Nanobody variants against a Sphingomonas DUF6894 protein

The target was a DUF6894 domain-containing protein from an unclassified Sphingomonas, and the sequence used may be one domain of it.

Target sequence: MTIYFFNIIEGDEYISDLEGIDCSDLAAVQKAAIAGASGLIAEAMKKGEQDYRGRFEVADERGATVLSLAFACPITIKIIPPLAKES

The binder was a 126-residue nanobody (VHH).

Starting sequence: QVQLQESGGGLVQAGGSLRLSCAASGSFFSRSYMGWYRQAPGKEREFVAGINALGFPTYADSVKGRFTISRDNAKNTVYLQMNSLKPEDTAVYYCAVEQPVIYRGGELVLDGSIYWGQGTQVTVSS

Folding the sequences together gives this model.
């Protein structure tokens, strides 16, 4: 088990992962990154964001990047007016 | 600024269950690390469970398999479901939030401060 740091880049913000995640290998790192990205997208949808994009820069304990994973989700929600009833 | 309010503590018989809640105010909650710590009388505060911004939990060995941490970012709330409680779980339970370190355009805008709640008492009788 090795600690990997899942740093997030969103727009002009760089968000450092201070805690890290224990992963058994790089396949586990990729699986965690995909699951994490899915969670971030879902959170953006719940907040009503119309477009969410970001990137993980996953680093090992030496600071070397071992995985870079970009994600983007355009989100379109439109209010459709109710049909008028005629009498 | 982050303010934390724990709730859900109380008295329970051994083998019982409790669910602790910690509501946080302030920004950056969804990118924060959150955790639960506990302190029994005469002992040092110890880590119980934590959950990072991506939803991955970590548990102390003494509670693994019995406690479950979760978060609801829409409500700015972290939960600790405590099952199969033992008398040795008796303690004041503290919520903690560690804000992320954030740079914008290369400049530091958030420095990773940690905030603590006031604590909630959990008492497990034999």
């Amino acid at each position: 088990m090795t600690i990997y740091f899942f740093n997030i880049i969103e727009g002009d913000e760089y968000i450092s992962d201070l805690e890290g995640i224990d992963c058994s290998d790089l396949a586990a790192v990729q699986k965690a990154a995909i699951a994490g990205a899915s969670g971030l997208i879902a959170e953006a949808m719940k907040k009503g964001e119309q477009d969410y994009r970001g990137r993980f820069e996953v680093a090992d304990e030496r600071g070397a990047t071992v995985l870079s994973l970009a994600f983007a989700c355009p989100i379109t929600i439109k209010i459709i007016p109710p049909l008028a009833k005629e009498s | 600024q982050v303010q934390l309010q724990e709730s859900g503590g109380g008295l329970v018989q051994a083998g019982g269950s409790l669910r602790l809640s910690c509501a946080a105010s302030g920004s950056f909650f969804s990118r924060s690390y959150m955790g639960w710590y506990r302190q029994a009388p005469g002992k040092e505060r110890e880590f119980v469970a934590g959950i990072n911004a991506l939803g991955f939990p970590t548990y102390a060995d003494s509670v693994k398999g019995r406690f479950t941490i979760s978060r609801d970012n829409a409500k700015n709330t972290v939960y600790l479901q405590m099952n199969s409680l033992k008398p040795e779980d008796t303690a004041v339970y503290y919520c903690a939030v560690e804000q992320p370190v954030i740079y914008r355009g290369g400049e530091l805008v958030l420095d990773g401060s940690i905030y603590w709640g006031q604590g909630t008492q959990v008492t497990v009788s034999s």

The site on the target included an acidic stretch of strands and loops from Glu10 to Ile21, and a largely nonpolar surface formed by strand residues Phe6 and Phe56 and helical residues Ala32, Ala35, Gly36 and Leu40. Numbering runs sequentially along each chain, not by an antibody scheme. All structures and binding effects described here, however plausible, were computed rather than measured.

At the start, the binder's CDR3 made backbone hydrogen bonds with target Asp12, Tyr14 and Ser16. In CDR2, binder Leu54 rested against target Phe6, Gly36, Leu40 and Phe56, and CDR1 reached target Glu10, Ile15 and Glu19. Each variant was built on, and compared with, the best design so far, called the template.

Variant 1. With Glu98 to Ser, Tyr103 to Leu and Ser113 to Gly adopted in CDR3, the binder was predicted to bind more tightly. Binder Glu98 had touched target Leu18 but placed its negative charge near target Glu19. The neutral serine hydrogen-bonded to Glu19 instead, plausibly turning a repulsion into an attraction. Leu103 kept the tyrosine's packing and backbone hydrogen bond with target Tyr14, while position 113 had no lasting contact in either form. Binder Val101 also gained a hydrogen bond to target Ser16. No substitution was tested alone, and all three entered the template.

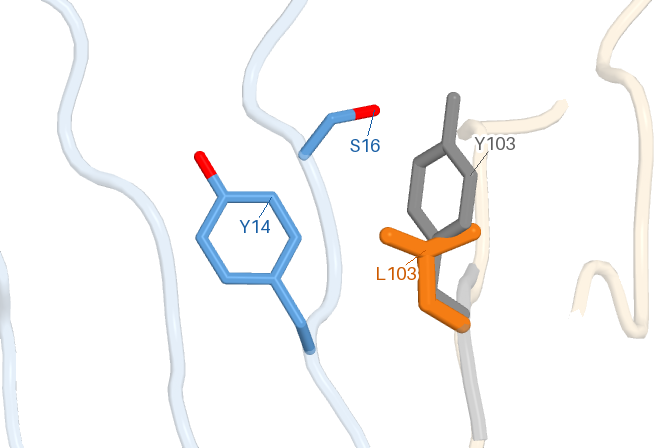
Tyr103 to Leu near target Tyr14 and Ser16, with the old side chain gray, the new one orange and target residues blue. Here and below, any dashes link polar atoms that lie close in one sampled model; the text follows the consensus of the predictions, so the two can differ.

Variant 2. For the variant with Tyr33 to His in CDR1 and Val101 to Ala in CDR3, predicted binding deteriorated sharply. Binder Tyr33 had lain against target Glu19, and Val101 had covered target Leu18 while hydrogen-bonding to Ser16. No reliable complex emerged, so the new contacts were unknown. Alanine can make the same backbone bonds but offers less nonpolar surface, and histidine is smaller and more polar than tyrosine, so either could have weakened the packing. The template was kept.

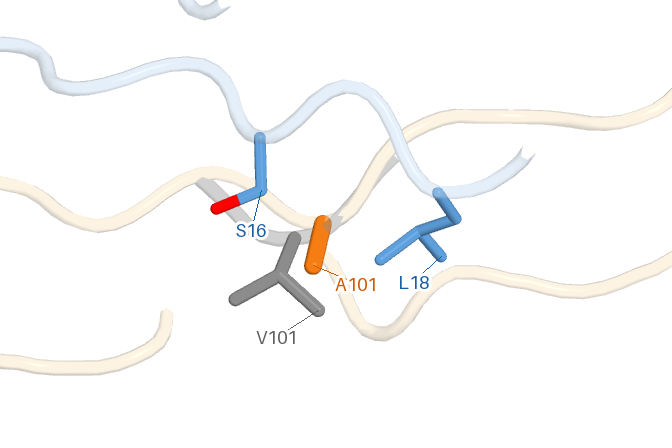
Val101 to Ala beside target Ser16 and Leu18.

Variant 3. For Arg31 to Val in CDR1, with Ser98 to Asn and Arg104 to Lys in CDR3, predicted affinity fell relative to the template. Binder Arg31 had formed a salt bridge with target Glu10 and leaned on Ile15, whereas the short, uncharged valine made no persistent contact. Asn98 preserved the hydrogen bond to target Glu19. Lys104 touched target Asp12 and Glu13 but lacked the arginine's salt bridge to Glu13. Losing two charge pairs on an acidic surface may explain the decline, and the variant was set aside.

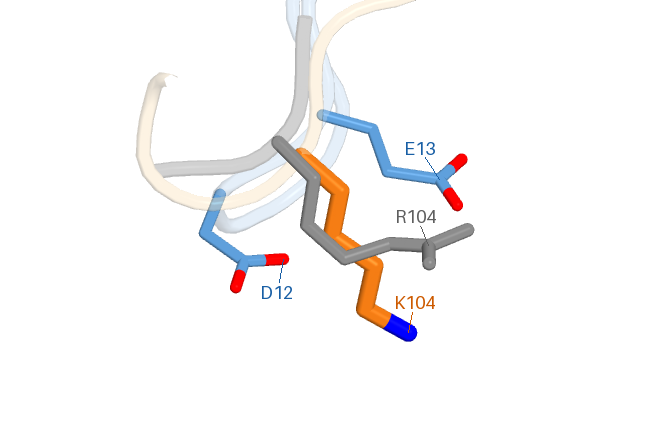
Arg104 to Lys near target Asp12 and Glu13.

Variant 4. Arg31 to Val and Tyr33 to Glu in CDR1, together with Ile102 to Phe in CDR3, probably impaired predicted binding severely. The variant could not be placed on the target with confidence. It gave up the arginine that paired with target Glu10, put an acid where tyrosine had met target Glu19, and enlarged the side chain resting on target Ile15. Lost attraction, new repulsion and crowding were all possible causes. None of the substitutions was retained.

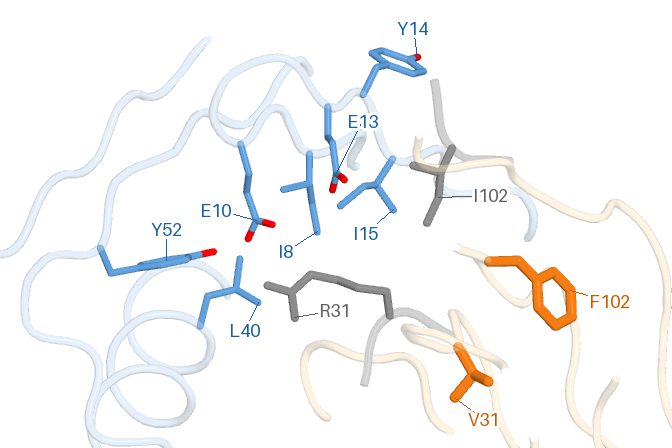
Arg31 to Val and Ile102 to Phe, overlaid on the template's pose, among target residues including Glu10, Glu13 and Ile15.

Variant 5. With Arg104 to Thr and Gly105 to Ser in CDR3, the modelled binder appeared to bind far less tightly. Binder Arg104 had formed a salt bridge with target Glu13, and Gly105 a backbone hydrogen bond with target Asp12. The variant had no dependable binding geometry. Threonine could not have supplied the charge pair, which may have mattered, but the serine's effect could not be separated from it. The template stood.

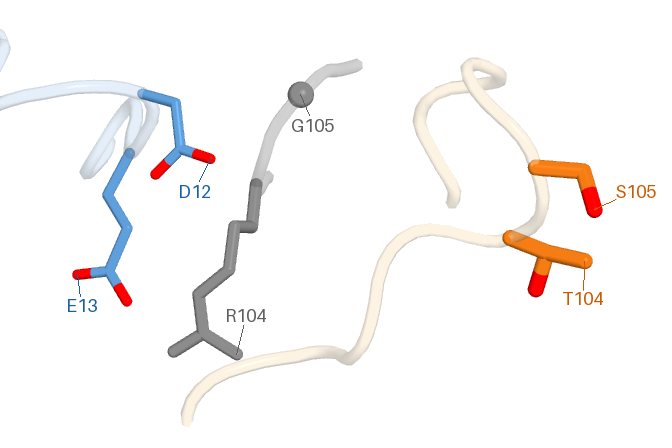
Arg104 to Thr and Gly105 to Ser, overlaid on the template's pose, with target Asp12 and Glu13.

Variant 6. Once Ser98 to Asp and Pro100 to Arg were introduced in CDR3, the computed interaction weakened greatly, and the binder's position became uncertain. Aspartate returned a negative charge to the position where serine had hydrogen-bonded to target Glu19. Arginine replaced a proline that had packed against target Ile15 and, being rigid, may have helped shape the loop. Either change could have been responsible, and neither was carried forward.

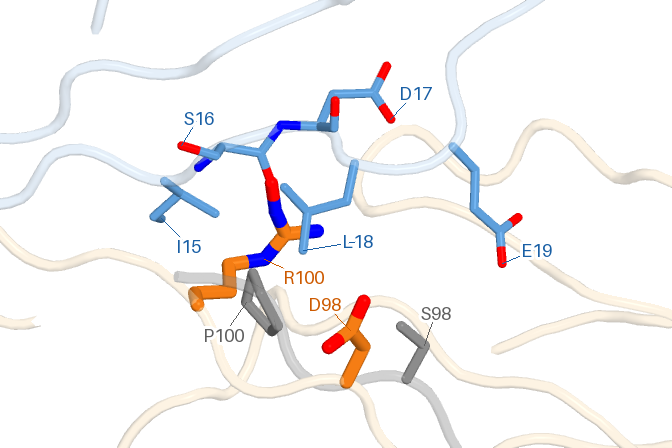
Ser98 to Asp and Pro100 to Arg along target Ile15 to Glu19.

Variant 7. With Tyr33 to Arg in CDR1 and Ile102 to Thr in CDR3 in place, the binder was expected to bind much more loosely. Binder Tyr33 had contacted target Glu19, and Ile102 target Ile15, but no credible arrangement was found for their replacements. Although arginine might seem to suit a glutamate neighbor, the pair exchanged an aromatic ring and a hydrophobic side chain for more polar groups, perhaps at the cost of packing. The template was unchanged.

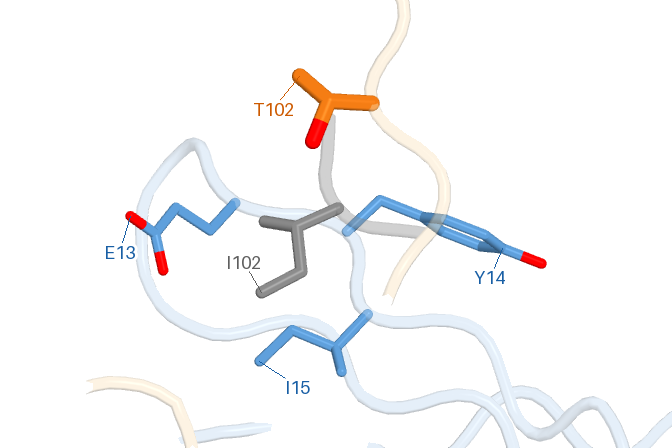
Ile102 to Thr, overlaid on the template's pose, near target Glu13, Tyr14 and Ile15.

Variant 8. For the variant with Tyr33 to Pro in CDR1, plus Leu103 to Tyr and Gly105 to Asn in CDR3, predicted binding deteriorated greatly, leaving no trustworthy complex. Binder positions 103 and 105 had made backbone hydrogen bonds with target Tyr14 and Asp12. Tyr103 had been accommodated in the starting design, so suspicion fell more on the other two changes. Proline in particular removed the ring that met target Glu19 and could have distorted the backbone. The variant was dropped.

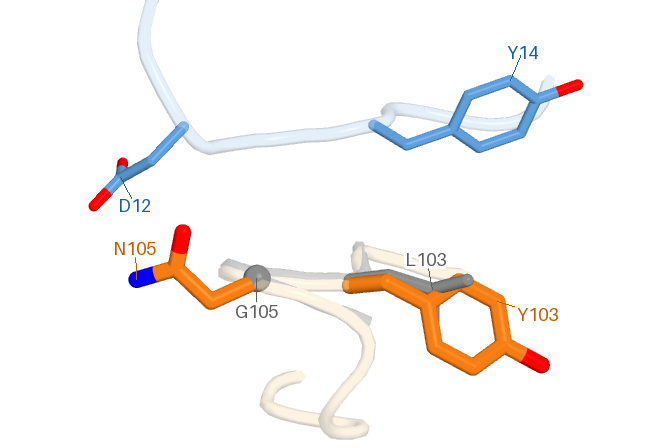
Leu103 to Tyr and Gly105 to Asn opposite target Tyr14 and Asp12.

Variant 9. For Arg104 to Lys alone in CDR3, predicted affinity stayed about level with the template. The arginine had packed against target Glu13 and formed a salt bridge with it, and the lysine did both with Asp12 and Glu13. Either long, positive side chain therefore seemed adequate. This suggested that the decline in variant 3 owed more to Arg31 to Val, Ser98 to Asn or the combination than to lysine itself. The template retained Arg104.

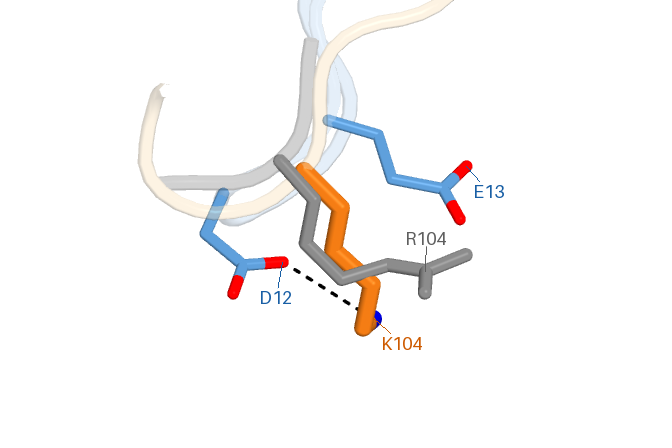
Arg104 to Lys with target Asp12 and Glu13.

Variant 10. Phe56 to Ile in the binder's CDR2 was predicted to impair binding. The phenylalanine had spanned target Ile21, Ala32 and Ala35, while isoleucine reached only the first two. Because this was the sole change, hydrophobic character alone seemed insufficient here. The small side chains on the target helix probably left room that a broad ring filled better. The phenylalanine stayed.

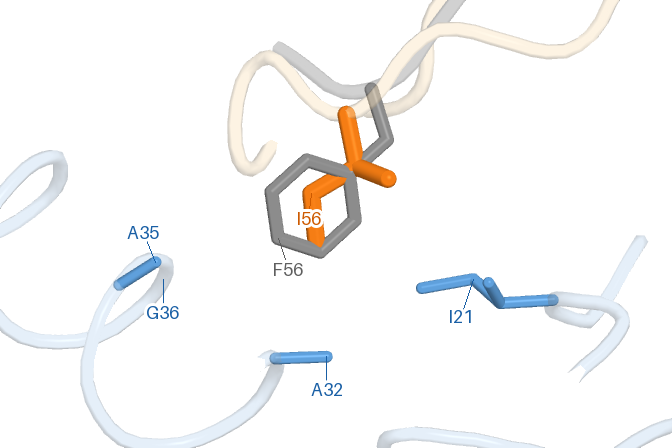
Binder Phe56 to Ile against target Ile21, Ala32, Ala35 and Gly36.

Variant 11. With Tyr33 to Phe in CDR1 and Gly105 to Arg in CDR3, the modelled binder appeared to bind more tightly. Phe33 still rested on target Glu19, so the tyrosine hydroxyl seemed dispensable. Arg105 kept the backbone hydrogen bond to target Asp12 and added packing and a salt bridge with it. Elsewhere, target Glu43 gained a salt bridge from binder Arg31 and a hydrogen bond from framework Asn73. The new charge pairs offered a reasonable explanation, although neither substitution was isolated. Both joined the template.

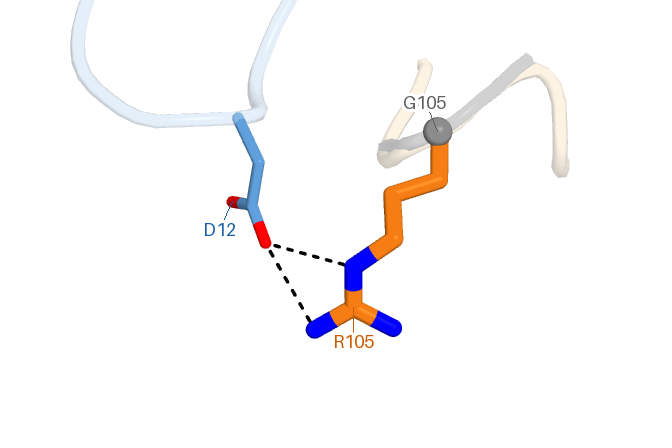
Gly105 to Arg next to target Asp12.

Variant 12. Once Phe56 to Val in CDR2 and Gln99 to Met and Arg104 to Asn in CDR3 were introduced, the predicted interaction weakened substantially. Binder Val56 held only target Ile21, losing Ala32 and Ala35 and extending the trend seen with isoleucine. Asn104 still touched target Asp12 and Glu13 but lacked the template's salt bridges to both. Position 99 merely grazed target Leu18 before and after. Binder Arg31 also lost its bridge to target Glu43, and Leu54 its contact with target Leu40. The losses probably compounded, and the template was kept.

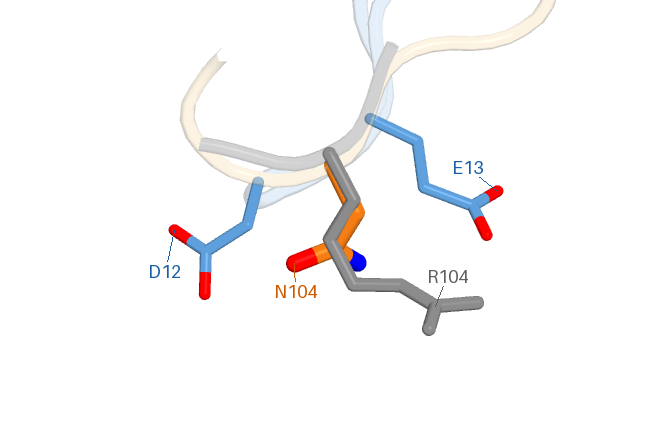
Arg104 to Asn near target Asp12 and Glu13.

Variant 13. With Asn52 to Val and Leu54 to Asn in CDR2 and Leu103 to Lys in CDR3, the binder was predicted to bind far more loosely, and no convincing complex formed. Binder Asn52 had only brushed target Ile21, and Leu103 had bonded to target Tyr14 through its backbone. Leu54, however, had sat among target Phe6, Gly36, Leu40 and Phe56. A polar amide in that hydrophobic setting was the likeliest cause, though it was not tested separately. All three were discarded.

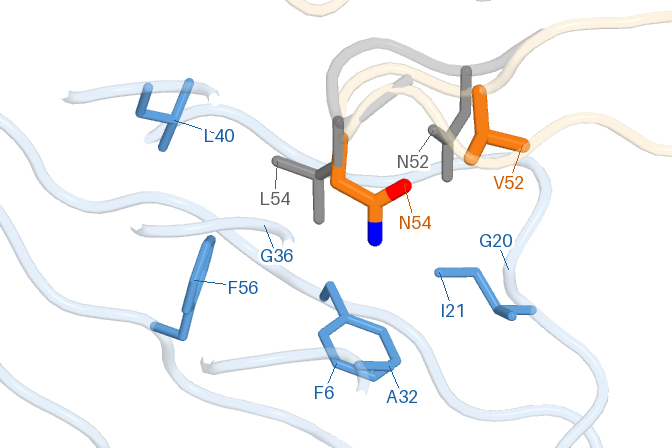
Asn52 to Val and Leu54 to Asn, overlaid on the template's pose, with target residues including Phe6, Ile21, Leu40 and Phe56.

Variant 14. For Thr58 to Phe in CDR2, predicted binding improved. The threonine had made no sustained contact, whereas the longer phenylalanine packed against target Ile21, a residue also contacted by binder Phe56. The gain belonged to this single substitution and probably came from covering more nonpolar surface. Phe58 entered the template.

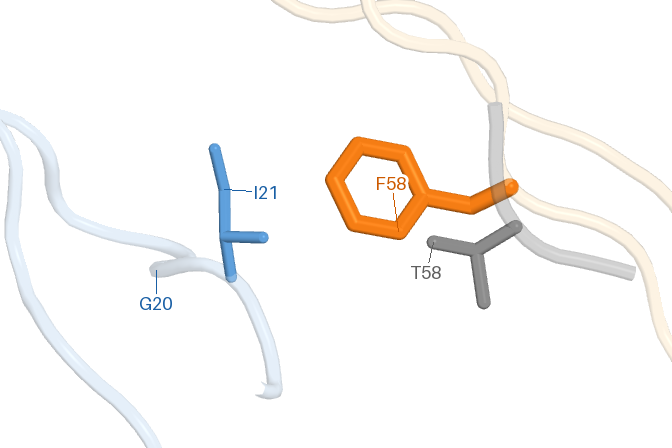
Thr58 to Phe near target Gly20 and Ile21.

Variant 15. For Phe33 to Lys in CDR1 with Arg105 to Tyr in CDR3, predicted affinity fell steeply, and the binding mode could not be established. Tyrosine could not reproduce the salt bridge from binder Arg105 to target Asp12, and lysine removed the ring lying on target Glu19. As in variant 7, a positive charge at position 33 accompanied a large loss, though again with another change present. The template remained.

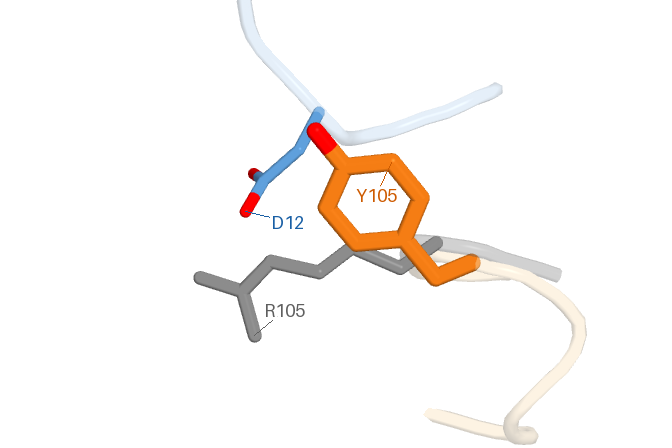
Arg105 to Tyr beside target Asp12.

Variant 16. Phe28 to Tyr and Ser30 to Asp in CDR1 together improved predicted binding. Binder Phe28 had made no stable contact, and Tyr28 only skimmed target Glu13. Ser30 had lain at the edge of contact with target Lys47, and Asp30 formed a salt bridge with it. That pairing with a basic helix residue was the more evident explanation, but the two substitutions were not separated. Both were adopted.

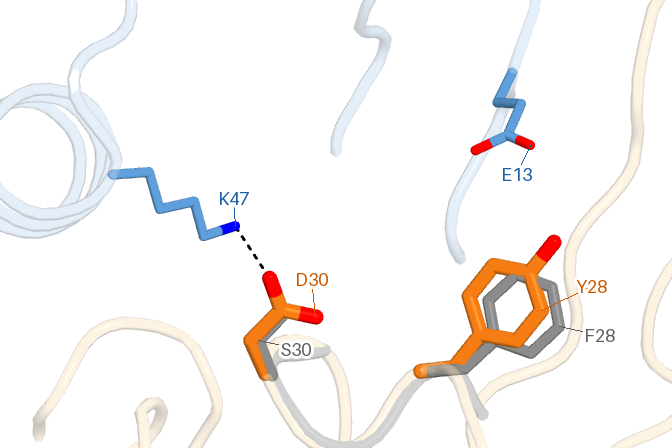
Phe28 to Tyr and Ser30 to Asp with target Glu13 and Lys47.

Variant 16 was the best design overall, with a confidently modelled interface and far better predicted binding than the start. It differed from the start at Tyr28, Asp30, Phe33, Phe58, Ser98, Leu103, Arg105 and Gly113.

Final sequence: QVQLQESGGGLVQAGGSLRLSCAASGSYFDRSFMGWYRQAPGKEREFVAGINALGFPFYADSVKGRFTISRDNAKNTVYLQMNSLKPEDTAVYYCAVSQPVILRRGELVLDGGIYWGQGTQVTVSS

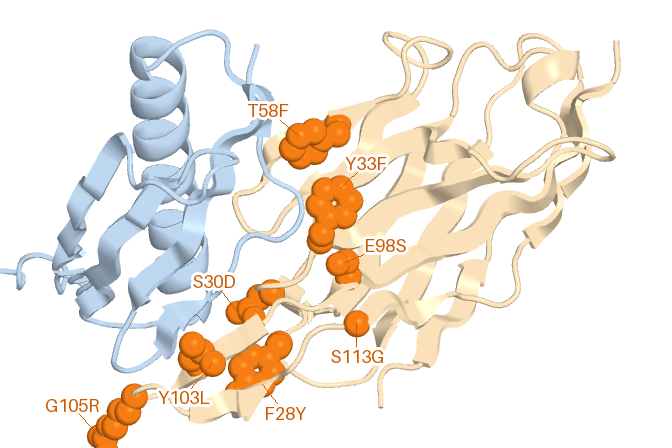
The whole final complex, with the target pale blue, the binder pale orange and side chains that differ from the start as orange spheres.

Overall, the predictions favored a binder whose CDR3 residues 101, 103 and 105 made backbone hydrogen bonds with target Ser16, Tyr14 and Asp12, with nonpolar Pro100, Val101 and Ile102 covering target Ile15 and Leu18. In CDR2 they favored leucine at 54 in the hydrophobic patch and phenylalanines at 56 and 58 around target Ile21, the latter two supported by single substitutions. They also favored charges matched to their neighbors: binder Arg31 near target Glu10, arginine or lysine at 104 and arginine at 105 near target Asp12 and Glu13, and Asp30 near target Lys47. Beside target Glu19, they favored a neutral hydrogen-bonding serine at binder position 98 and phenylalanine or tyrosine at 33.

The predictions disfavored a smaller side chain at binder position 56. Less certainly, because these changes came only in combinations, they also disfavored acids near target Glu19, other residues tried at 33, a polar residue at 54, and removal of the positive charges facing the target's acidic stretch.